# Substitutions in a minibinder against VapC20

The target was the ribonuclease VapC20 from Moorella, or possibly one domain of it. Its site combined hydrophobic side chains from helices and strands with several basic residues and the N-terminal loop.

Target sequence: MSRAVFVDASAWIAITNRRDDYHFVAQELYRELLAGKTPLFTTTWVAYEALSLIKSRMGLKKTLELWGVLNNQRLVKLVRVSRIMEKAGLKIFFDYQDKTWGVVDCISIATMRLLNCRRAFAFDEHFREAGRQSGLEILP

Starting minibinder, 79 residues: MSKLEKLQEALILIYRDGGDDAERLLYIIAYFYQNDNPDIDEDDAYREVKEAYEAVKEVAERGEELDAETAAREYRRRR

Structure prediction before any mutation:
Amino acid sequence: MSRAVFVDASAWIAITNRRDDYHFVAQELYRELLAGKTPLFTTTWVAYEALSLIKSRMGLKKTLELWGVLNNQRLVKLVRVSRIMEKAGLKIFFDYQDKTWGVVDCISIATMRLLNCRRAFAFDEHFREAGRQSGLEILP
Amino acid sequence: MSKLEKLQEALILIYRDGGDDAERLLYIIAYFYQNDNPDIDEDDAYREVKEAYEAVKEVAERGEELDAETAAREYRRRR
Repeated sequence: MSRAVFVDASAWIAITNRRDDYHFVAQELYRELLAGKTPLFTTTWVAYEALSLIKSRMGLKKTLELWGVLNNQRLVKLVRVSRIMEKAGLKIFFDYQDKTWGVVDCISIATMRLLNCRRAFAFDEHFREAGRQSGLEILP
Repeated sequence: MSKLEKLQEALILIYRDGGDDAERLLYIIAYFYQNDNPDIDEDDAYREVKEAYEAVKEVAERGEELDAETAAREYRRRR
């Protein structure tokens, strides 16, 4: 079983923004994962979503701090979204006709499957629903 | 599905759809493979993943049905 944990944009936002409702829970879990040397990864699309929201809410200084974390391979693996990840994610997106899951969430789930990653760190309820229906463990 | 079969399933997707990205995707797969096999180093992890990928290519080039079980069997034969 893969030890790695995928980190969703909602988790990056919660870790970074002290005013996020989940900030302290997110910080605690992030520290625990790092202390346990758990491999963390995110995708470029998720990273860009998180950067945009942090800049809007907290300004450039916090955005540069988050970008620094995302580019530090000792902390997180930044996985560039490829055509096979897009193709697989779009299939999930279209197969679940009566769900309102976002395409980025579906691509994230498809990428997790490709990398045999079964755990996700996320607070967004749409992601959490899609992940659980896909058989993933959602942290916290 | 076995650990090897899950790896072969991912490698089959890379073979079919990876295109110019295939090599980069193998390095990414090897990164996660090494994290699950901490007794080997990164070079050994890549070598093992690359060899599993060569098994996928061999099955496909022979015109056999390309699935995870067949590719896994070929990989074991080549070891």

Nothing was assayed: all structures and effects on binding were computed. Each design was made from the best one so far, called the template, and compared with it.

## Helices 1 and 2 across the site

Predicted binding strength for the D17L, R24V design was far lower than for the template. In binder helix 1, Asp17 had rested against target Ile84 and formed a salt bridge with target Lys87. In helix 2, Arg24 had hydrogen-bonded to the backbone of target Arg80. The design could not be placed reliably, and the two effects could not be separated.

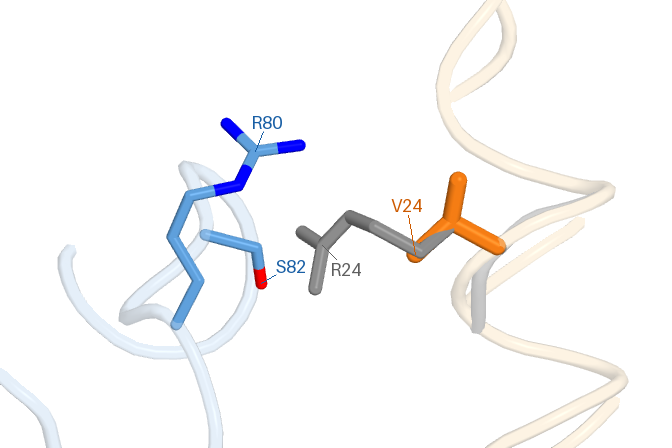
R24V overlaid on the template's pose near target Arg80 and Ser82, with the old side chain gray, the new one orange and target residues blue. Throughout, dashed lines are the polar contacts of just the one model drawn; the text follows the consensus of the predictions, so the two can differ.

The modelled affinity of the D21S, F32L design was far below the template's. Binder Asp21 had paired with target Arg80, while Phe32, further along helix 2, had lain against target Ala4, Phe41 and Leu115. No dependable pose emerged; losing either the charge or the ring could have been responsible.

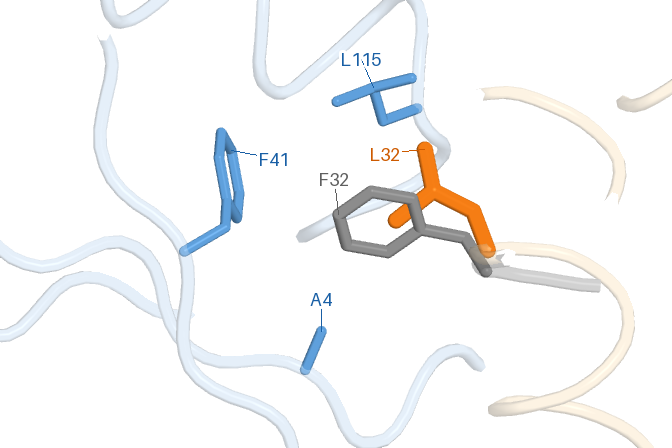
F32L overlaid on the template's pose, with target Ala4, Phe41 and Leu115.

For F32Y alone, the direction of predicted binding was steeply downward. One added hydroxyl left the binder without a credible placement. The nonpolar patch around target Phe41 probably lacked the room or the hydrogen-bond partner that a buried hydroxyl needs.

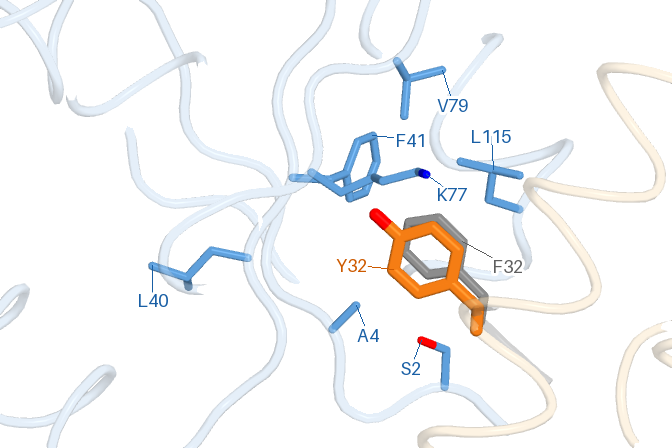
F32Y among target Ala4, Phe41, Lys77, Val79 and Leu115.

Per the model, D17R probably impaired recognition of the target severely. The new pose was uncertain, but the substitution replaced the acidic partner of target Lys87 with a longer, positive side chain, plausibly turning attraction into repulsion.

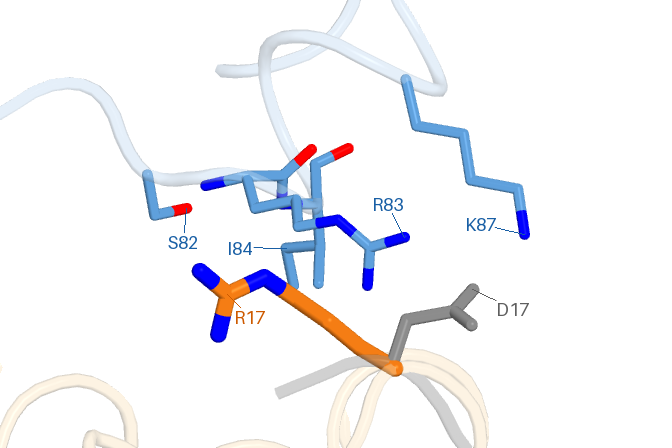
D17R overlaid on the template's pose, with target Arg83, Ile84 and Lys87.

With K3D, L13M and D17L, computed binding was much weaker than the template's. All three helix 1 residues found target partners: Asp3 hydrogen-bonded to the Met1 backbone, Met13 reached Arg113 and Leu114, and Leu17 met Ile84 and Ala88, with a backbone hydrogen bond to Lys87. However, the salt bridges to target Lys87 and Arg80 disappeared, which may have outweighed these gains.

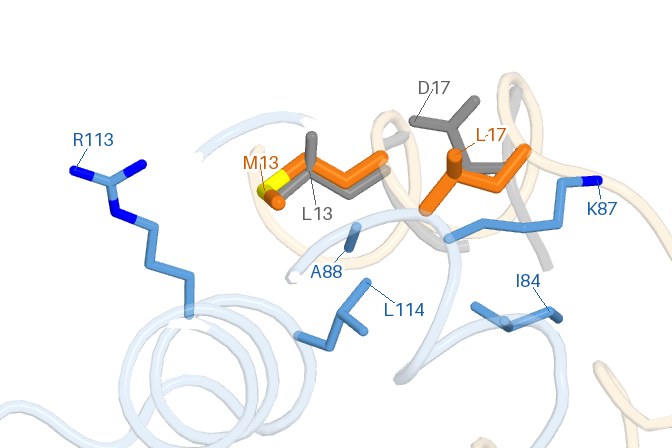
D17L and L13M near target Ile84, Lys87, Arg113 and Leu114, with the old binder overlaid on the new pose.

Predicted binding strength for K6Q, D21E, F32Y fell far below the template's. Binder Lys6 had touched target Asn116, close to the like charge of target Arg118, and Asp21 had paired with target Arg80. No reliable pose remained. Since F32Y alone had done as much, the design said little about the other substitutions.

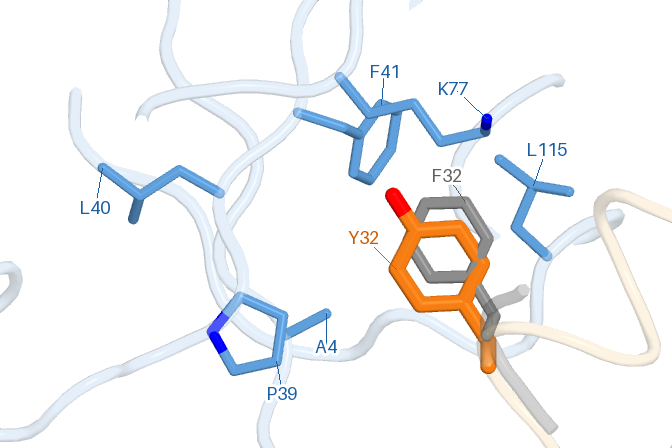
F32Y with target Ala4, Pro39, Phe41 and Leu115.

The L25E design's modelled affinity was lower than the template's. In helix 2, Glu25 kept leucine's contact with target Ile84 and added a hydrogen bond to target Ser82. Meanwhile, binder Asp21 lost its salt bridge and Asp17 its contact with Ile84. Those losses, or the cost of placing a charge against a hydrophobic surface, may have explained the decline.

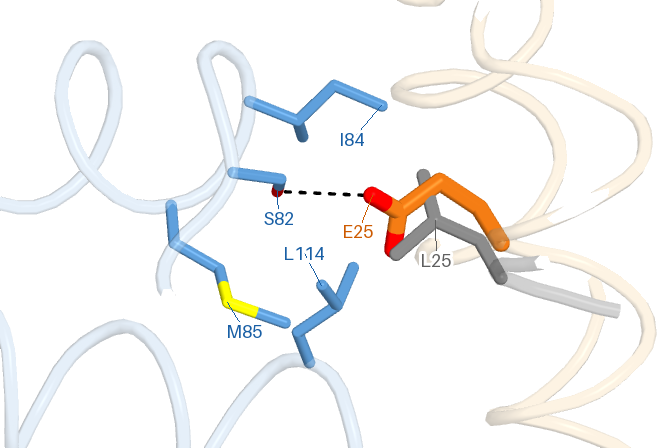
L25E beside target Ser82, Ile84, Met85 and Leu114.

For K3N with F32Y, predicted binding moved sharply downward. Binder Lys3 had only grazed target Met1, so the tyrosine was the likelier reason that no trustworthy pose was found.

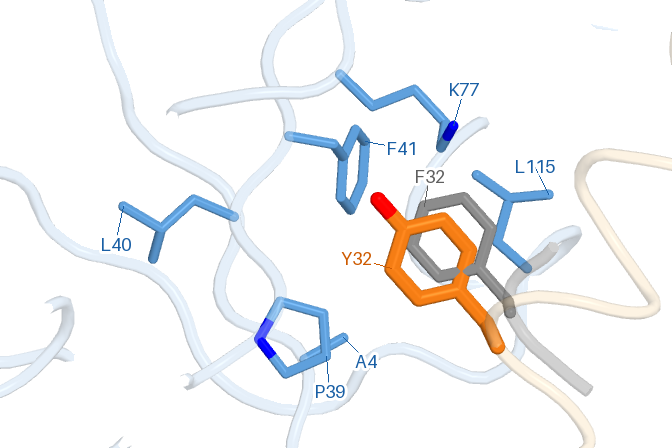
F32Y near target Ala4, Phe41, Lys77 and Leu115.

According to the model, D21Q, F32I and D36Y together greatly impaired recognition. They removed the acid facing target Arg80, put a branched side chain in place of the ring on target Phe41, and enlarged the residue touching target Ser2. With the placement unresolved, no single cause could be assigned.

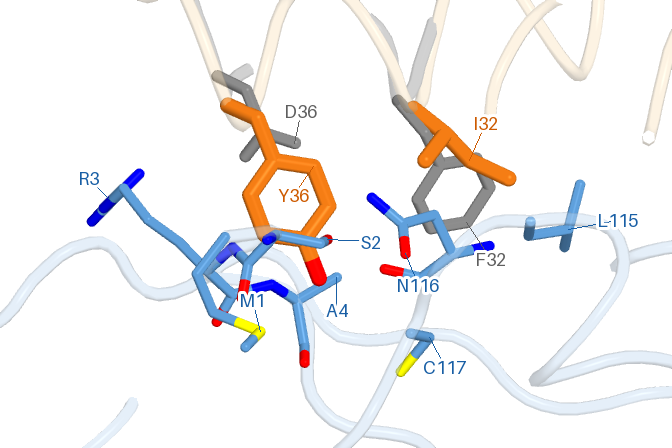
F32I and D36Y overlaid on the template's pose, with target Ser2, Arg3, Ala4 and Leu115.

Binding of the K6Q, D21K, L25D design was computed to be far weaker than the template's. It gave no convincing pose. Besides changing the neighbour of target Asn116, it reversed the charge facing target Arg80 and replaced the leucine on target Ile84 with a short acid. Both of the latter changes looked chemically unfavorable.

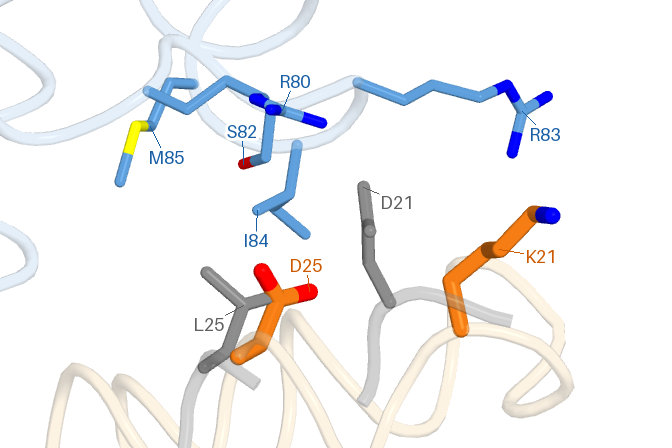
L25D and D21K near target Arg80, Ser82, Arg83 and Ile84.

Predicted binding strength for L13I, I28M was about level with the template's. Binder Ile13 sat against target Ile84 and Leu114, which leucine had only brushed. Binder position 28 kept target Leu115 but exchanged Val79 for Met85. One hydrophobic arrangement apparently served as well as the other, and neither substitution was kept.

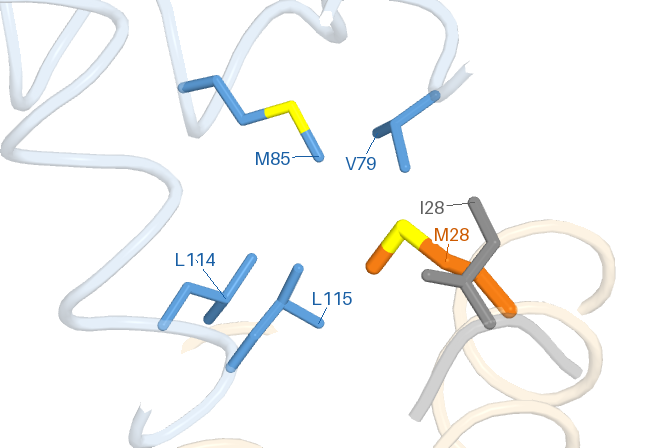
I28M among target Val79, Met85, Leu114 and Leu115.

The expected affinity of D17A, N35R, D36A was far lower than the template's. The original residues had contacted target Ile84 and Lys87, Pro39, and Ser2, respectively. The new arrangement was uncertain, although removing the acid at binder position 17 again coincided with a large drop.

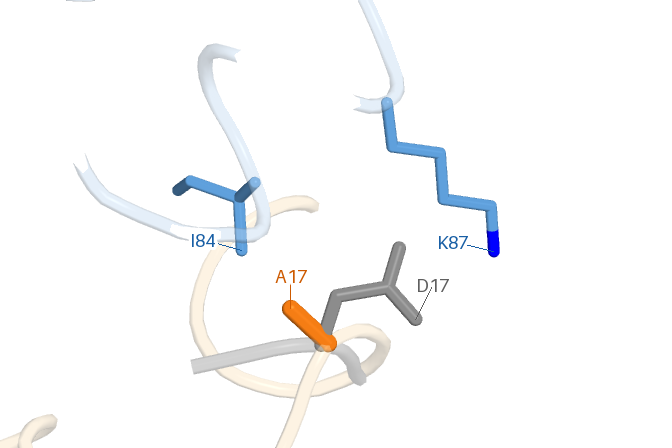
D17A overlaid on the template's pose, with target Ile84 and Lys87.

## Around target Arg80 and the hydrophobic patch

For R24E, the direction of predicted binding was upward. Binder Arg24 had hydrogen-bonded to the backbone of target Arg80 at the price of bringing two positive charges together. Glu24 formed a salt bridge with that arginine instead, and binder Asp21 gained contact with target Ser82. Matching the charge probably mattered more than the lost hydrogen bond. This design became the template.

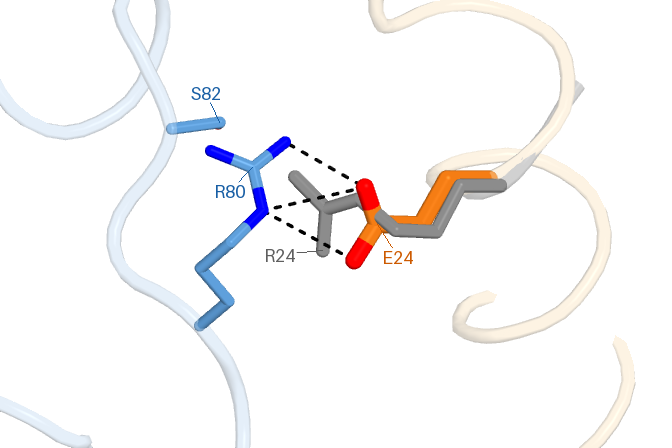
R24E beside target Arg80 and Ser82.

Per the model, F32Y severely impaired recognition on this template too. Phenylalanine's contacts with target Ala4, Phe41 and Leu115 gave way to an unresolved pose, suggesting that the new salt bridge could not offset the hydroxyl.

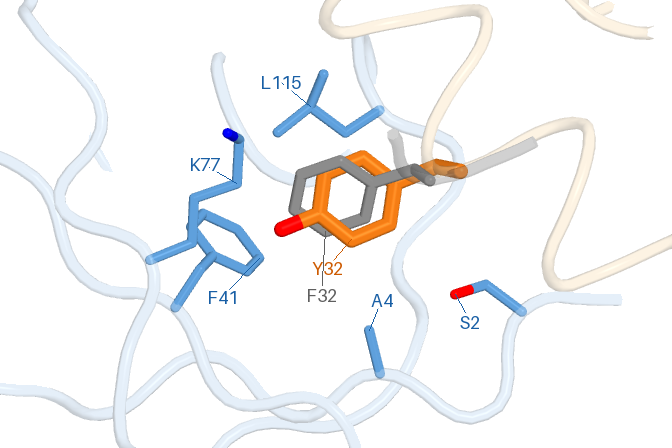
F32Y with target Ser2, Ala4, Phe41, Lys77 and Leu115.

With I14K, D21S and I29L, computed binding was much weaker than the template's. Binder Ile14 had made marginal contact with target Ile84, as had Ile29 with target Leu114 and Leu115, whereas Asp21 had held a salt bridge to target Arg80. No secure pose emerged. Losing that bridge was one possible cause, and disturbing the binder's own packing was another.

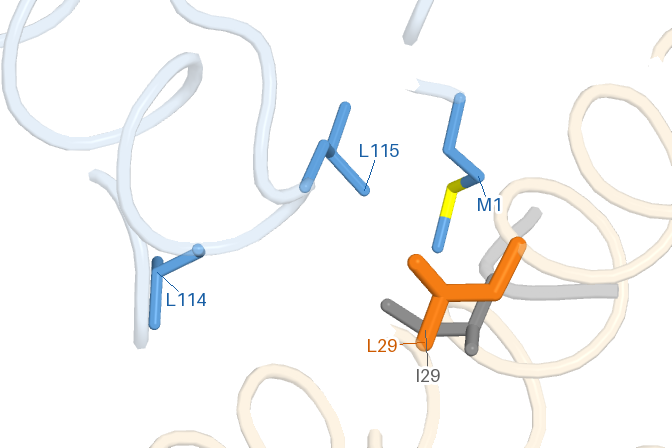
I29L near target Met1, Leu114 and Leu115.

Predicted binding strength for L25F was lower than for the template. Leucine had touched target Ile84, and the ring also reached target Met85, Leu114 and Leu115, while binder Asp17 lost contact with Ile84. Crowding was possible, but the contacts did not clearly explain the result.

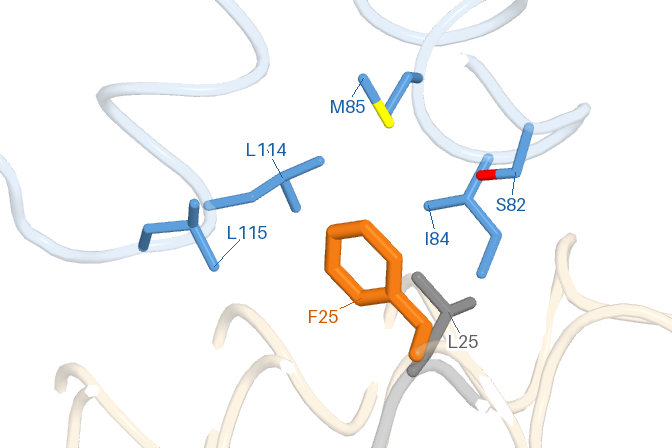
L25F among target Ile84, Met85, Leu114 and Leu115.

The modelled affinity of K6R, I14V, I28L was higher than the template's. Binder Arg6 hydrogen-bonded to target Asn116, which lysine had simply rested against. Leu28 spanned target Val79 and Leu115, where isoleucine in this template had reached only Leu115. Val14, like its predecessor, skimmed target Ile84. The hydrogen bond or the broader packing may have helped, though neither was isolated. All three substitutions joined R24E in the template.

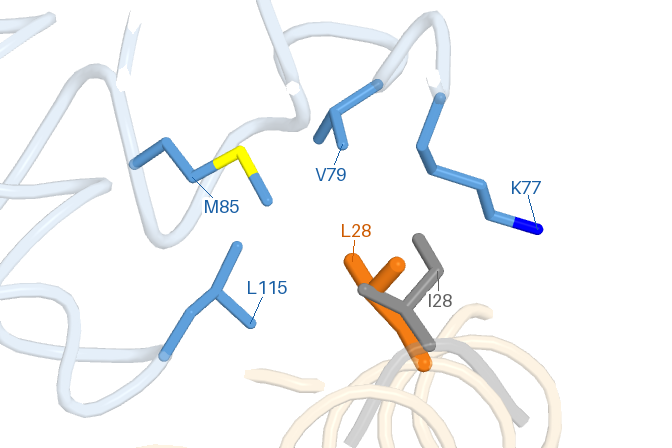
I28L with target Lys77, Val79, Met85 and Leu115.

## The two ends of helix 2

For D21V, E24Y and N35F, predicted binding went steeply downward. Binder Val21 had no stable target partner and Tyr24 scarcely reached target Arg80, so both salt bridges to it were gone. Phe35 lay on target Pro39, as asparagine had. Loss of the paired acids seemed the likeliest explanation.

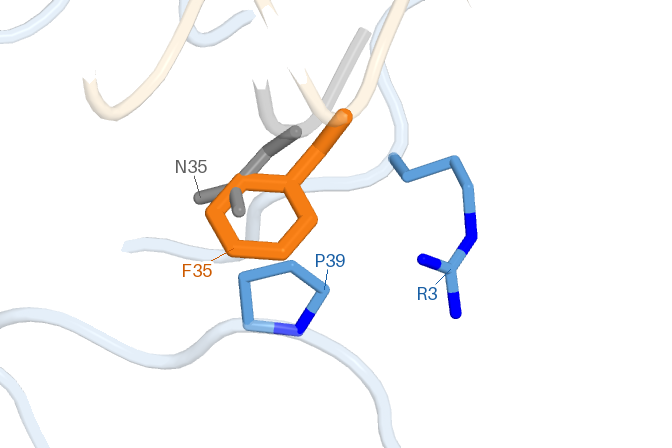
N35F beside target Arg3 and Pro39.

Per the model, D21E with N35L probably enhanced recognition of the target. Binder Asp21 had paired with target Arg80; the longer Glu21 instead lay along target Ser82 and Arg83, forming a salt bridge with Arg83 and a hydrogen bond to its backbone. Leu35 kept the contact with target Pro39, offering that ring a nonpolar neighbour. Either substitution could have contributed, and both were kept.

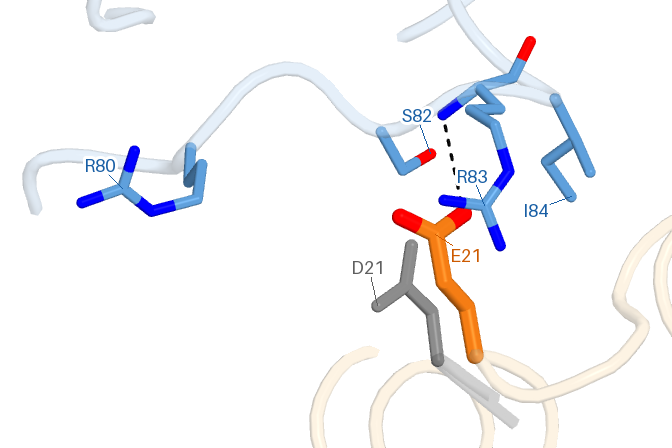
D21E near target Arg80, Ser82, Arg83 and Ile84.

## The whole interface

The best design carried K6R, I14V, D21E, R24E, I28L and N35L. It was predicted to bind far better than the starting minibinder, with a confidently modelled interface.

Final sequence: MSKLERLQEALILVYRDGGDEAEELLYLIAYFYQLDNPDIDEDDAYREVKEAYEAVKEVAERGEELDAETAAREYRRRR

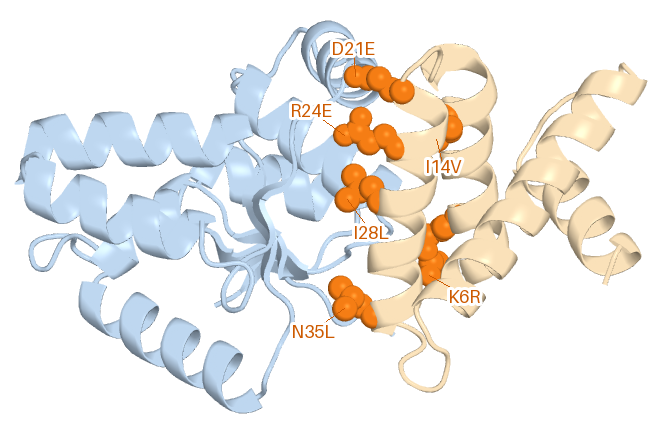
The final complex, with the target pale blue, the binder pale orange and the side chains that differ from the start as orange spheres.

The predictions favored a closely fitted hydrophobic face on binder helix 2. Phe32 lay against target Ala4, Phe41, Lys77, Val79 and Leu115, with Leu25 on target Ile84, Leu28 on target Val79 and Leu115, and Leu35 on target Pro39. Position 28 appeared to accept several nonpolar side chains, whereas position 25 preferred leucine to an acid or a ring.

Beside that face, they favored acids opposite the target's basic residues: binder Asp17 for Lys87, Asp20 and Glu21 for Arg83, and Glu9 for Arg113. Glutamate was also preferred at binder position 24, although its bridge to target Arg80 was not among the final contacts. Binder Arg6 supplied a hydrogen bond to target Asn116.

The clearest things to avoid were tyrosine at binder position 32 and arginine at 17, each strongly disfavored alone. Every design that replaced Phe32 or removed the acid at 17 or 21 also had much weaker predicted binding, though most carried other substitutions. Overall, the predictions favored matched charge and side-chain fit over simply adding contacts.